Client: This site mixes charged side chains with greasy ones, so a binder has to pair charges and bury hydrophobic surface at once. The target is an RNA-binding protein from Bacilli, possibly just one domain of it, and the binder is a nanobody.

Target: MKSGQKIIELRLYDERRQTITIGDYIVFYLLNDKRKKLTTEVVCLHIFDDFSQLYESLDLLKCGYTLDDIETARPEEMERYYPPEQIRKYGALGIELRLLHG

Starting nanobody: EVKLVESGGGLVQPGGSLRLSCAASGSSFIFQDMGWYRQTPGKQRDLVADIDIGGSTRYGDSVKGRFTISRDNTKNTVYLQMNSLKPEDTAVYYCYGDDGAPRPYWGQGTQVTVSS

Structure prediction before any mutation:
């Protein structure tokens, strides 16, 4: 991830995610060097009723797909990561992050 | 390549205790969130407990006061101390984790059975 590059995390909009605010910083610490970190800023929160709406609205290349696999991407793939009943309960969330200077 | 491996499940009598562990490997980063969900046959998978990188915890209502979640960030490992176990705690317990990738990770699950 280059400075200024954006990625989107795909999550449920559960109680913990509901505390996230645009402008928050999310810091990623390296496991084997606790002095090194990547700082990101939450630049947008994309909230949808389900992942079908999310997949229609967001740039899937930022969501972990590549040019090689984006053509076959389906929102049902998110059911490998979240039970359908949890998706219905909480809805889908794209957390858009921008890498600040890492 | 990132894997979560649970351990510590088993059979225990009501009132007993178990300690679950889940170790993450293959990530360069300390995980943001780690935690546990559980599922009984015919029911939805429910949050048991989670803990963020700073140590802030959440617990499901039915386990609050009896279960304690903790983590060791130097090992990307999360622990669940389960005390005062009841038959209704019988379930498959799944480890969950988030290292900042677009999608979270799940373990294969470990069976906990509380029966006399």
């Amino acid at each position: 991830m280059k400075s200024g590059q954006k990625i989107i995390e795909l999550r449920l909009y559960d109680e913990r995610r509901q505390t996230i605010t645009i402008g928050d910083y999310i810091v990623f610490y390296l496991l084997n060097d606790k002095r090194k970190k990547l700082t990101t800023e939450v630049v947008c929160l994309h909230i949808f009723d389900d992942f079908s709406q999310l997949y229609e609205s967001l740039d899937l290349l930022k969501c972990g797909y590549t040019l090689d696999d984006i053509e076959t991407a389906r929102p049902e793939e998110m059911e490998r990561y979240y039970p359908p009943e949890q998706i219905r309960k909480y809805g889908a969330l794209g957390i858009e992050l921008r890498l600040l200077h890492g | 390549e990132v894997k979560l491996v649970e351990s510590g499940g088993g059979l225990v009598q009501p009132g007993g205790s178990l300690r679950l562990s889940c170790a993450a490997s293959g990530s360069s980063f300390i995980f943001q969130d780690m935690g546990w969900y559980r599922q009984t046959p015919g029911k939805q998978r429910d949050l048991v407990a989670d803990i963020d990188i700073g140590g802030s915890t959440r617990y499901g209502d039915s386990v609050k006061g009896r279960f304690t979640i903790s983590r060791d960030n130097t090992k990307n490992t999360v622990y669940l101390q389960m005390n005062s176990l009841k038959p209704e705690d019988t379930a498959v317990y799944y480890c969950y984790g988030d290292d900042g990738a677009p999608r979270p990770y799940w373990g294969q699950g470990t069976q906990v059975t509380v029966s006399s």

Consultant: The structures and binding effects, however plausible, are all computed, and none is measured. Numbering runs sequentially along each chain, with no antibody scheme. Every swap is in the nanobody, and each variant is compared with the parent, the best design so far.

Client: Can I order serine 28 to isoleucine with glycine 100 to methionine without losing binding?

Consultant: Yes, binding is predicted to improve, and this becomes the parent. In CDR3, Gly100 hardly reaches the target, whereas Met100 lies against the target's Met1, Phe28 and Leu38. In CDR1, position 28 keeps its backbone hydrogen bond to the target's Leu31. Covering hydrophobic surface probably helps, though neither swap is tested alone.

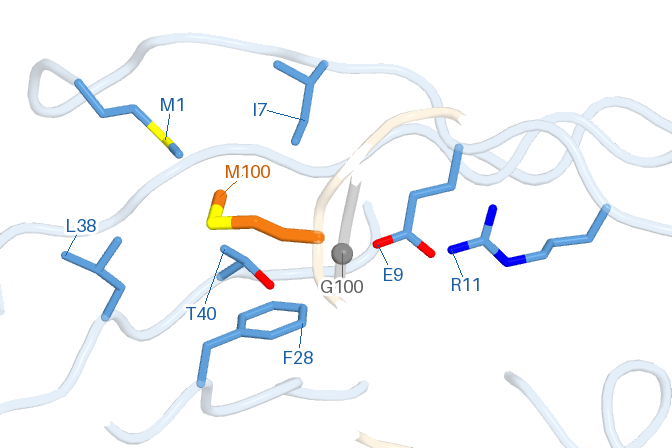
Glycine 100 to methionine near the target's Met1, Phe28 and Leu38, with the old side chain gray, the new one orange and target residues blue. The close-ups each come from a single predicted structure, whose polar contacts are dashed; some don't hold up in repeat predictions, and the text doesn't count them.

Client: Judge phenylalanine 29 to tryptophan with phenylalanine 31 to tyrosine: does binding drop?

Consultant: Yes, predicted binding drops sharply. Trp29 keeps the contacts with the target's Phe28, Leu30 and Leu38 and adds Tyr29, while neither ring at 31 touches the target consistently. These contacts don't explain the loss.

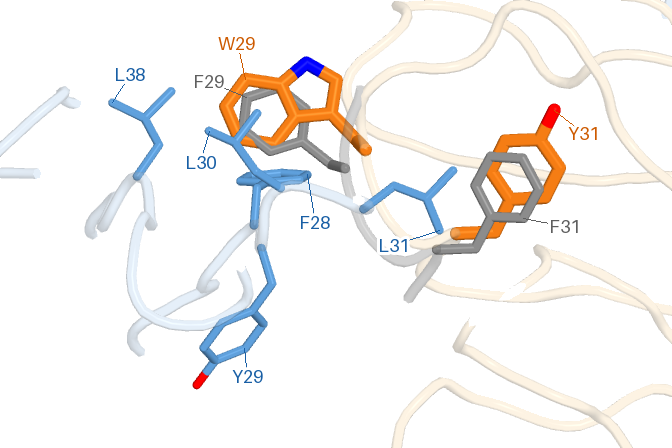
Phenylalanine 29 to tryptophan and phenylalanine 31 to tyrosine, with the target's Phe28, Tyr29, Leu30 and Leu38.

Client: Should phenylalanine 29 to tryptophan alone bind worse than the parent?

Consultant: No, it is expected to bind better, and we carry it forward. The larger ring again extends to the target's Tyr29, plausibly covering more of this hydrophobic strand. That points to Tyr31 as the previous variant's liability, at least in that setting.

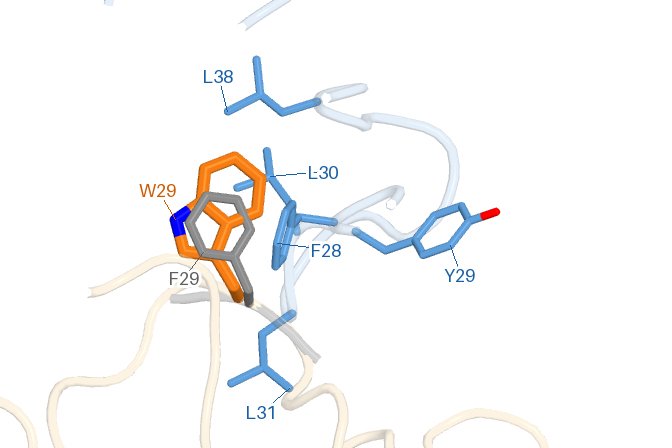
Phenylalanine 29 to tryptophan beside the target's Phe28, Tyr29, Leu30 and Leu38.

Client: Can I safely order serine 27 to arginine, isoleucine 53 to glycine and aspartate 99 to serine together?

Consultant: No, the model predicts a large loss. Position 27 only grazes the target either way, Gly53 gives up a faint contact with the target's Tyr29, and Ser99 keeps the backbone hydrogen bond to its Arg11. Such small changes identify no culprit.

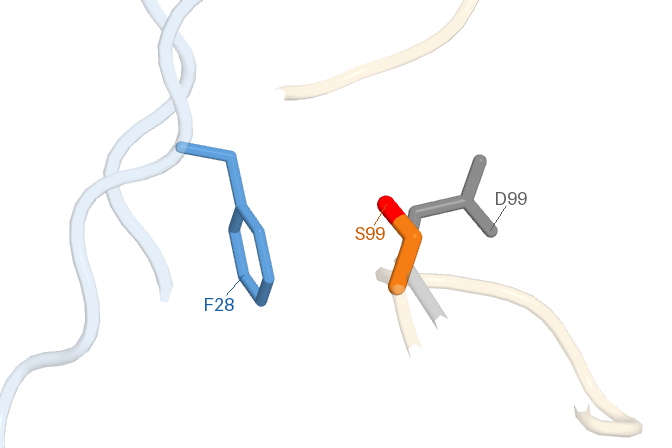
Aspartate 99 to serine, with the target's Phe28.

Client: Judge aspartate 99 to serine by itself: does binding fall?

Consultant: Yes, steeply, by the prediction. This time position 99 loses its backbone bond to the target's Arg11, and the binder's Pro102 loses its bonds to Leu10 and Arg11. I infer that Asp99 helps hold CDR3 in shape in this parent.

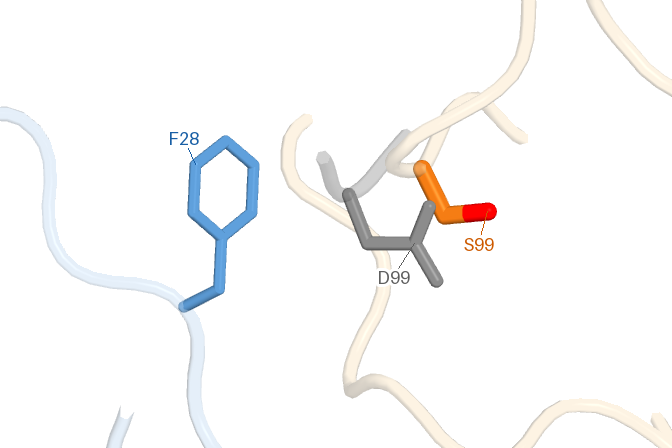
Aspartate 99 to serine alone, with the target's Phe28.

Client: Should tryptophan 29 to phenylalanine, methionine 100 to glycine and proline 104 to arginine bind worse than the parent?

Consultant: Yes, far worse in the model. Phe29 no longer reaches the target's Tyr29, and Gly100 abandons its Met1, Ile7 and Leu38. Arg104 still lies against the target's Tyr81 and Tyr82 but brings positive charge near its Arg11. Lost hydrophobic contact is a likely contributor.

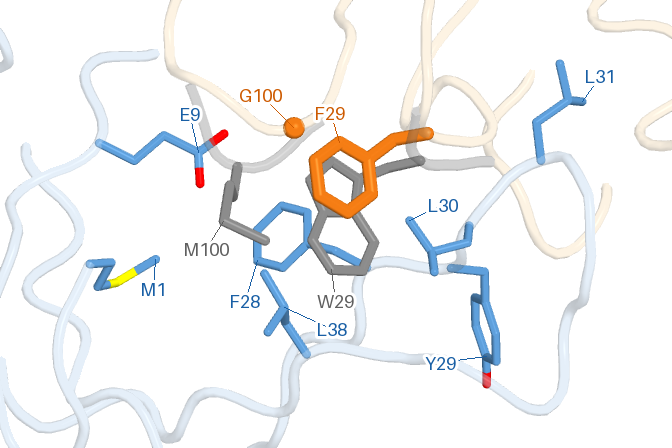
Tryptophan 29 to phenylalanine and methionine 100 to glycine, with the target's Met1, Phe28, Tyr29 and Leu38.

Client: Can I order aspartate 33 to asparagine, serine 56 to proline and threonine 57 to phenylalanine without worry?

Consultant: No, computed binding falls a long way. Neutral Asn33 cannot keep the salt bridges to the target's Arg16 and Arg17. In CDR2, Pro56 loses a backbone bond to Arg16, and Asp50 loses its salt bridge there too. Phe57 settles against the target's Glu15 and Arg16, apparently without compensating.

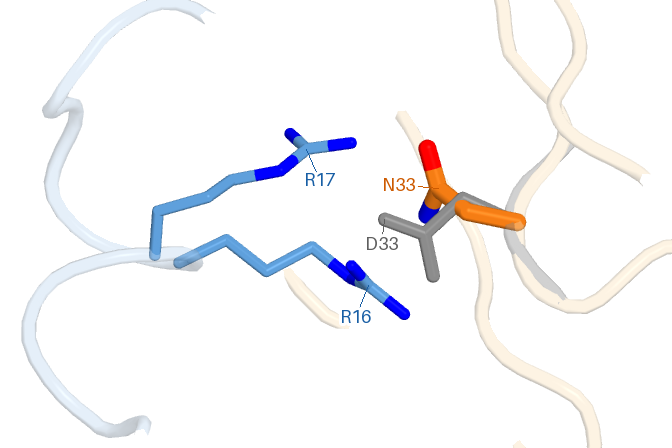
Aspartate 33 to asparagine beside the target's Arg16 and Arg17.

Client: Judge isoleucine 30 to threonine, aspartate 52 to isoleucine and aspartate 98 to asparagine: does binding drop?

Consultant: Yes, it is predicted to drop. Thr30 keeps the backbone pairing with the target's Tyr29 but loses isoleucine's close fit against Tyr29, Leu31 and Lys34. Asn98 forfeits the salt bridge to the target's Arg11, and Ile52 rests against its Arg16. Either loss could matter.

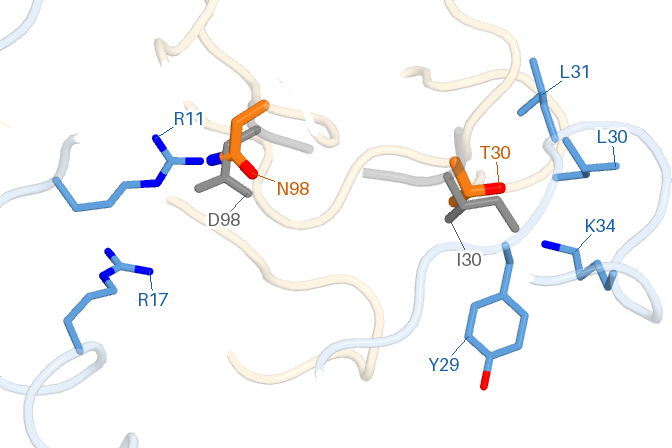
Isoleucine 30 to threonine and aspartate 98 to asparagine, with the target's Arg11, Tyr29, Leu31 and Lys34.

Client: Would isoleucine 28 to tyrosine, tryptophan 29 to phenylalanine and aspartate 99 to phenylalanine bind worse than the parent?

Consultant: Yes, much worse, as modelled. Tyr28 keeps the backbone bond to the target's Leu31 and adds nothing. Phe29 gives up the target's Tyr29, and Phe99 loses the backbone bond to its Arg11. Both of those positions have already proved sensitive.

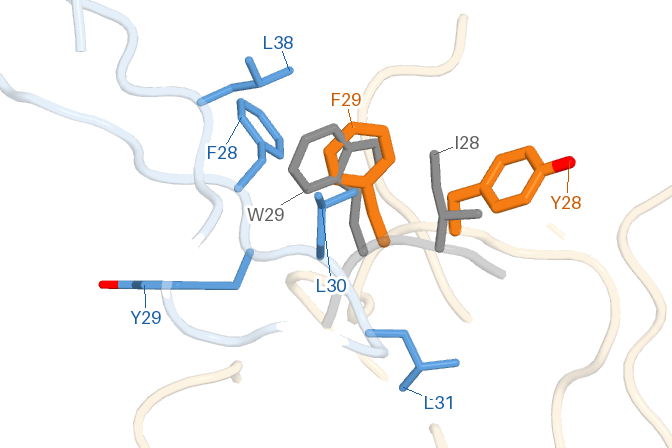
Tryptophan 29 to phenylalanine and isoleucine 28 to tyrosine, with the target's Phe28, Tyr29, Leu30 and Leu31.

Client: Can I order arginine 58 to histidine and keep binding?

Consultant: No, binding is expected to weaken. In CDR2, Arg58 forms salt bridges with the target's Asp14 and Glu15, despite sitting near its Arg16 and Arg17. The shorter, mostly neutral histidine only hydrogen-bonds to Arg16. The attraction seems to be worth more than relief from repulsion.

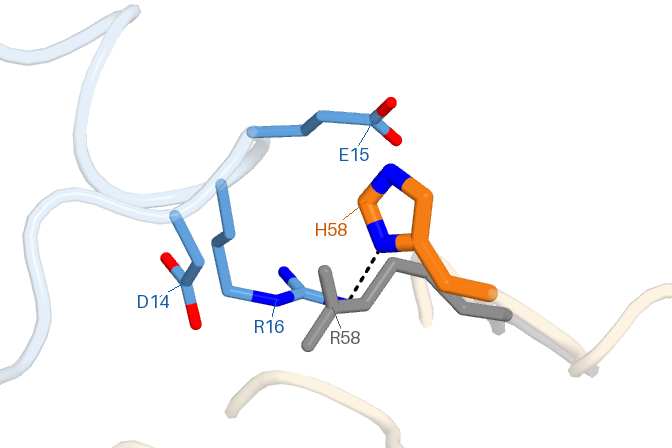
Arginine 58 to histidine beside the target's Asp14, Glu15 and Arg16.

Client: Judge aspartate 33 to glutamine with isoleucine 51 to tryptophan: does binding decline?

Consultant: Yes, the prediction shows a decline. Gln33 offers a hydrogen bond to the target's Arg17 in place of salt bridges to Arg16 and Arg17, while position 51 only skims Arg16 either way. This suggests 33 needs its charge, though the bulky tryptophan may share the blame.

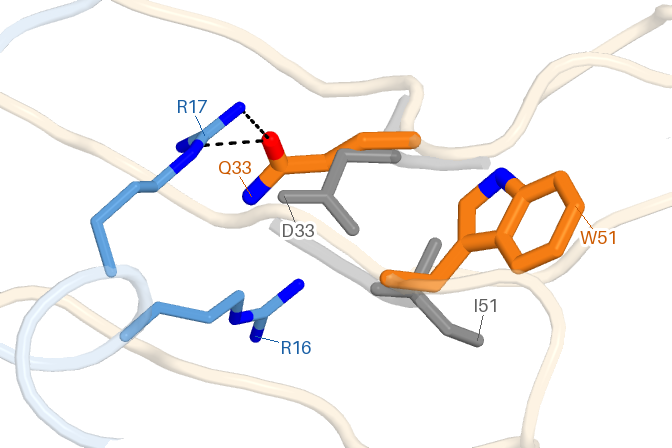
Aspartate 33 to glutamine and isoleucine 51 to tryptophan, with the target's Arg16 and Arg17.

Client: Should isoleucine 28 to phenylalanine, aspartate 99 to glutamate and proline 104 to asparagine bind worse than the parent?

Consultant: Yes, the model puts it far below. Phe28 keeps its backbone bond, and Asn104 adds a hydrogen bond to the backbone of the target's Tyr81. But Glu99 loses the bond to the target's Arg11, and Pro102 comes away from its Leu10. Keeping the charge at 99 seems insufficient to keep CDR3 seated.

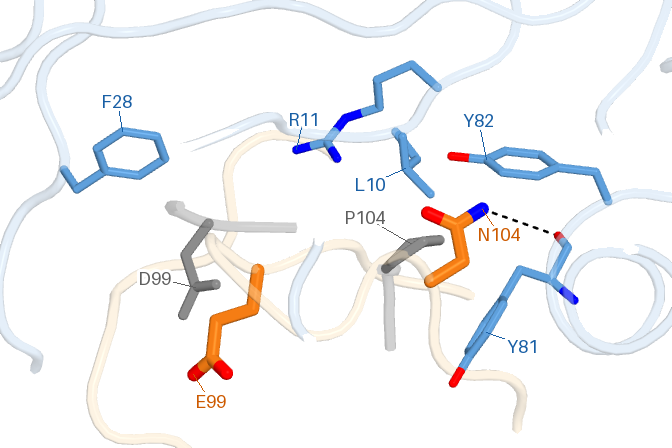
Proline 104 to asparagine and aspartate 99 to glutamate, with the target's Leu10, Arg11, Tyr81 and Tyr82.

Client: Can I order aspartate 98 to glutamate without losing binding?

Consultant: No, predicted binding falls heavily. Glu98 keeps the salt bridge to the target's Arg11 and adds one to Arg17, while the binder's Arg103 loses a hydrogen bond to the target's Tyr55. The longer side chain may disturb CDR3, but the contacts hardly account for so large a loss.

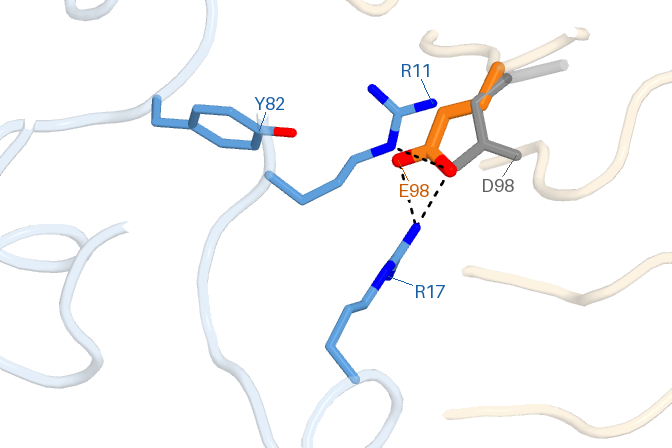
Aspartate 98 to glutamate, with the target's Arg11, Arg17 and Tyr82.

Client: Judge phenylalanine 31 to tyrosine, aspartate 99 to serine and proline 104 to arginine together: does binding drop?

Consultant: No, it climbs in the prediction, giving a new parent with a shifted pose. Phe31 has no lasting contact, but Tyr31 nestles among the target's Arg11, Arg17, Ile26 and Phe28. Ser99 keeps the backbone bond to Arg11, although Asp98 loses its salt bridge there. Arg104 stays against the target's Tyr81 and Tyr82, despite nearing its Arg17. Each swap appears in an earlier losing variant, so the gain probably depends on the combination and the new pose.

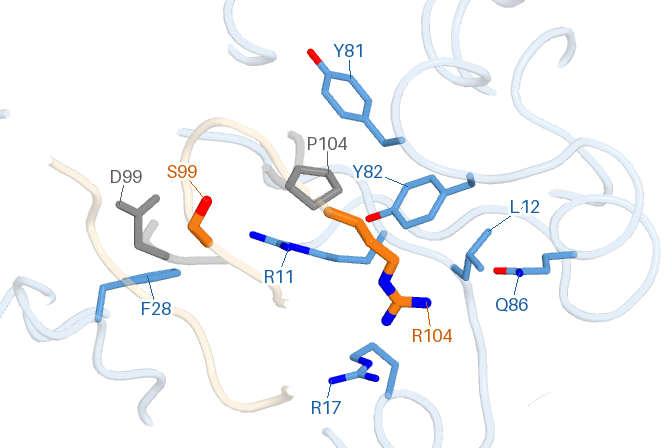
Proline 104 to arginine and aspartate 99 to serine, with the target's Arg11, Arg17, Tyr81 and Tyr82.

Client: Should serine 99 to phenylalanine with proline 102 to leucine bind worse than this parent?

Consultant: Yes, it is expected to be far worse. Phe99 loses the backbone bond to the target's Arg11, as does Arg103, and Leu102 only brushes the target's Tyr81 where proline fits snugly. Added bulk and the loss of a rigid proline may reshape the loop.

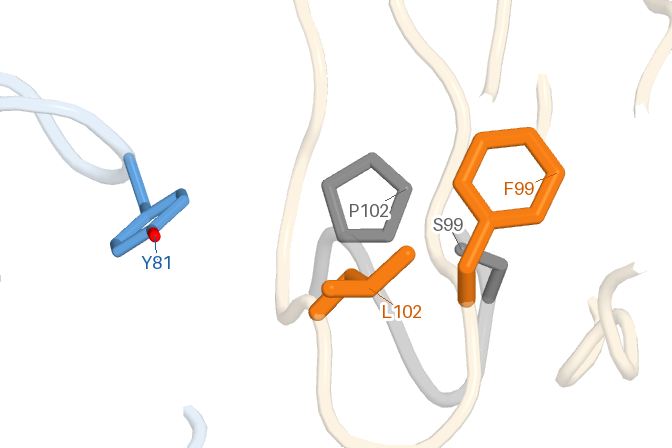
Proline 102 to leucine and serine 99 to phenylalanine, with the target's Tyr81.

Client: Can I order aspartate 52 to valine with serine 99 to aspartate and keep binding?

Consultant: No, the computed loss is large. Val52 still touches the target's Arg16, and Asp99 still bonds to its Arg11 through the backbone. Elsewhere, Tyr31 loses the target's Arg17 and Ser56 its bond to Arg16. The best residue at 99 may depend on its neighbors, but the valine could equally be responsible.

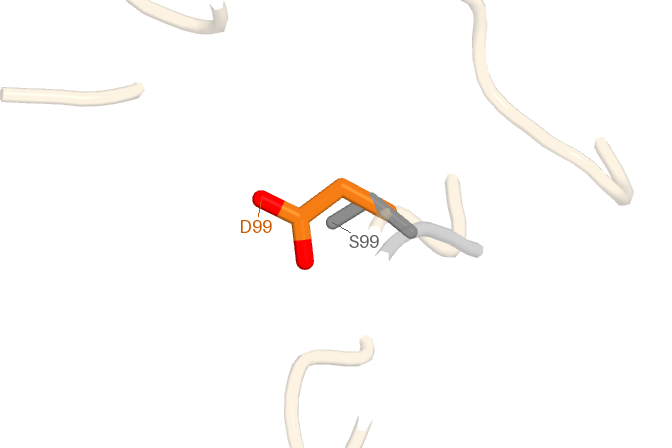
Serine 99 to aspartate, with no target residue close enough to be drawn.

Client: Judge aspartate 50 to glycine, arginine 58 to lysine and arginine 103 to asparagine: does binding drop?

Consultant: Yes, markedly, in the model. Gly50 loses the salt bridge to the target's Arg16, and Lys58 pairs with its Glu15 but no longer Asp14. Arg103 stretches along the target's Leu10, Met78 and Tyr81 and bonds to the backbone of Cys63, all of which short Asn103 largely gives up. The cost can't be divided among them.

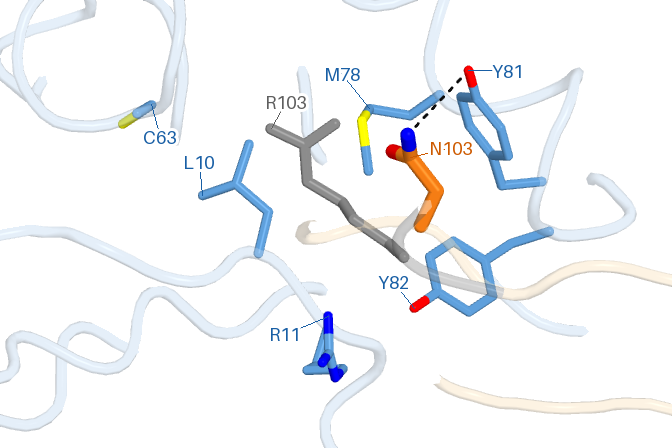
Arginine 103 to asparagine, with the target's Leu10, Cys63, Met78 and Tyr81.

Client: Would isoleucine 30 to threonine, aspartate 50 to arginine and aspartate 98 to glycine bind worse than the parent?

Consultant: Yes, it is predicted to be far worse, and its placement is too uncertain to read contacts from. Going by the parent, Arg50 would face the target's Arg16 with a like charge, Thr30 would offer less hydrophobic surface to its Tyr29 and Leu31, and Gly98 might loosen CDR3.

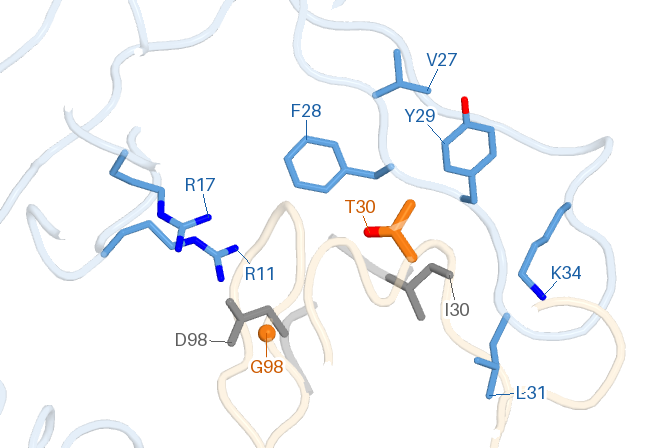
Isoleucine 30 to threonine and aspartate 98 to glycine, laid onto the parent's pose, with the target's Arg11, Tyr29 and Leu31.

Client: Which design comes out best overall?

Consultant: The one carrying Ile28, Trp29, Tyr31, Ser99, Met100 and Arg104. It is predicted to bind far better than the start, with a confidently modelled interface.

Final nanobody: EVKLVESGGGLVQPGGSLRLSCAASGSIWIYQDMGWYRQTPGKQRDLVADIDIGGSTRYGDSVKGRFTISRDNTKNTVYLQMNSLKPEDTAVYYCYGDSMAPRRYWGQGTQVTVSS

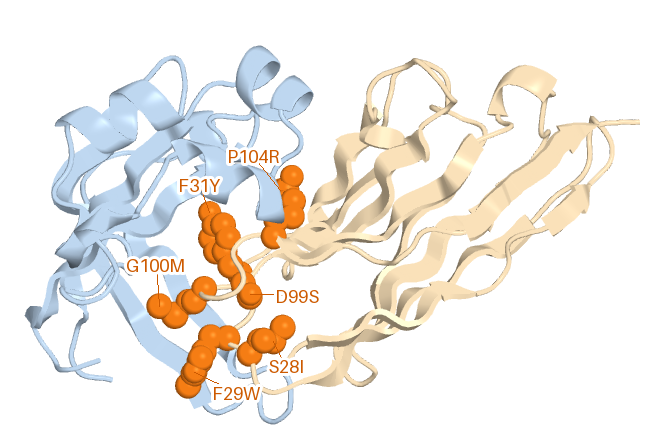
The final complex, with the target pale blue, the binder pale orange and side chains that differ from the start as orange spheres.

Client: So what does this target want from a binder?

Consultant: Along the target's strand around Phe28 and Tyr29, the predictions favor backbone pairing and hydrophobic cover: isoleucine at binder positions 28 and 30, methionine at 100 and, best supported, tryptophan at 29.

At the charged patch, they favor aspartates at binder positions 33 and 50 facing the target's Arg16, with 33 also reaching Arg17, and arginine at 58 for its Asp14 and Glu15. Near the target's Tyr81, they favor the binder's compact Pro102 and long Arg103. Tyr31, Ser99 and Arg104 are favored only as a set.

They argue against neutralizing or reversing those paired charges, trimming the hydrophobic side chains, lengthening Asp98 or putting bulk at 99. An added contact alone is no promise of better predicted binding.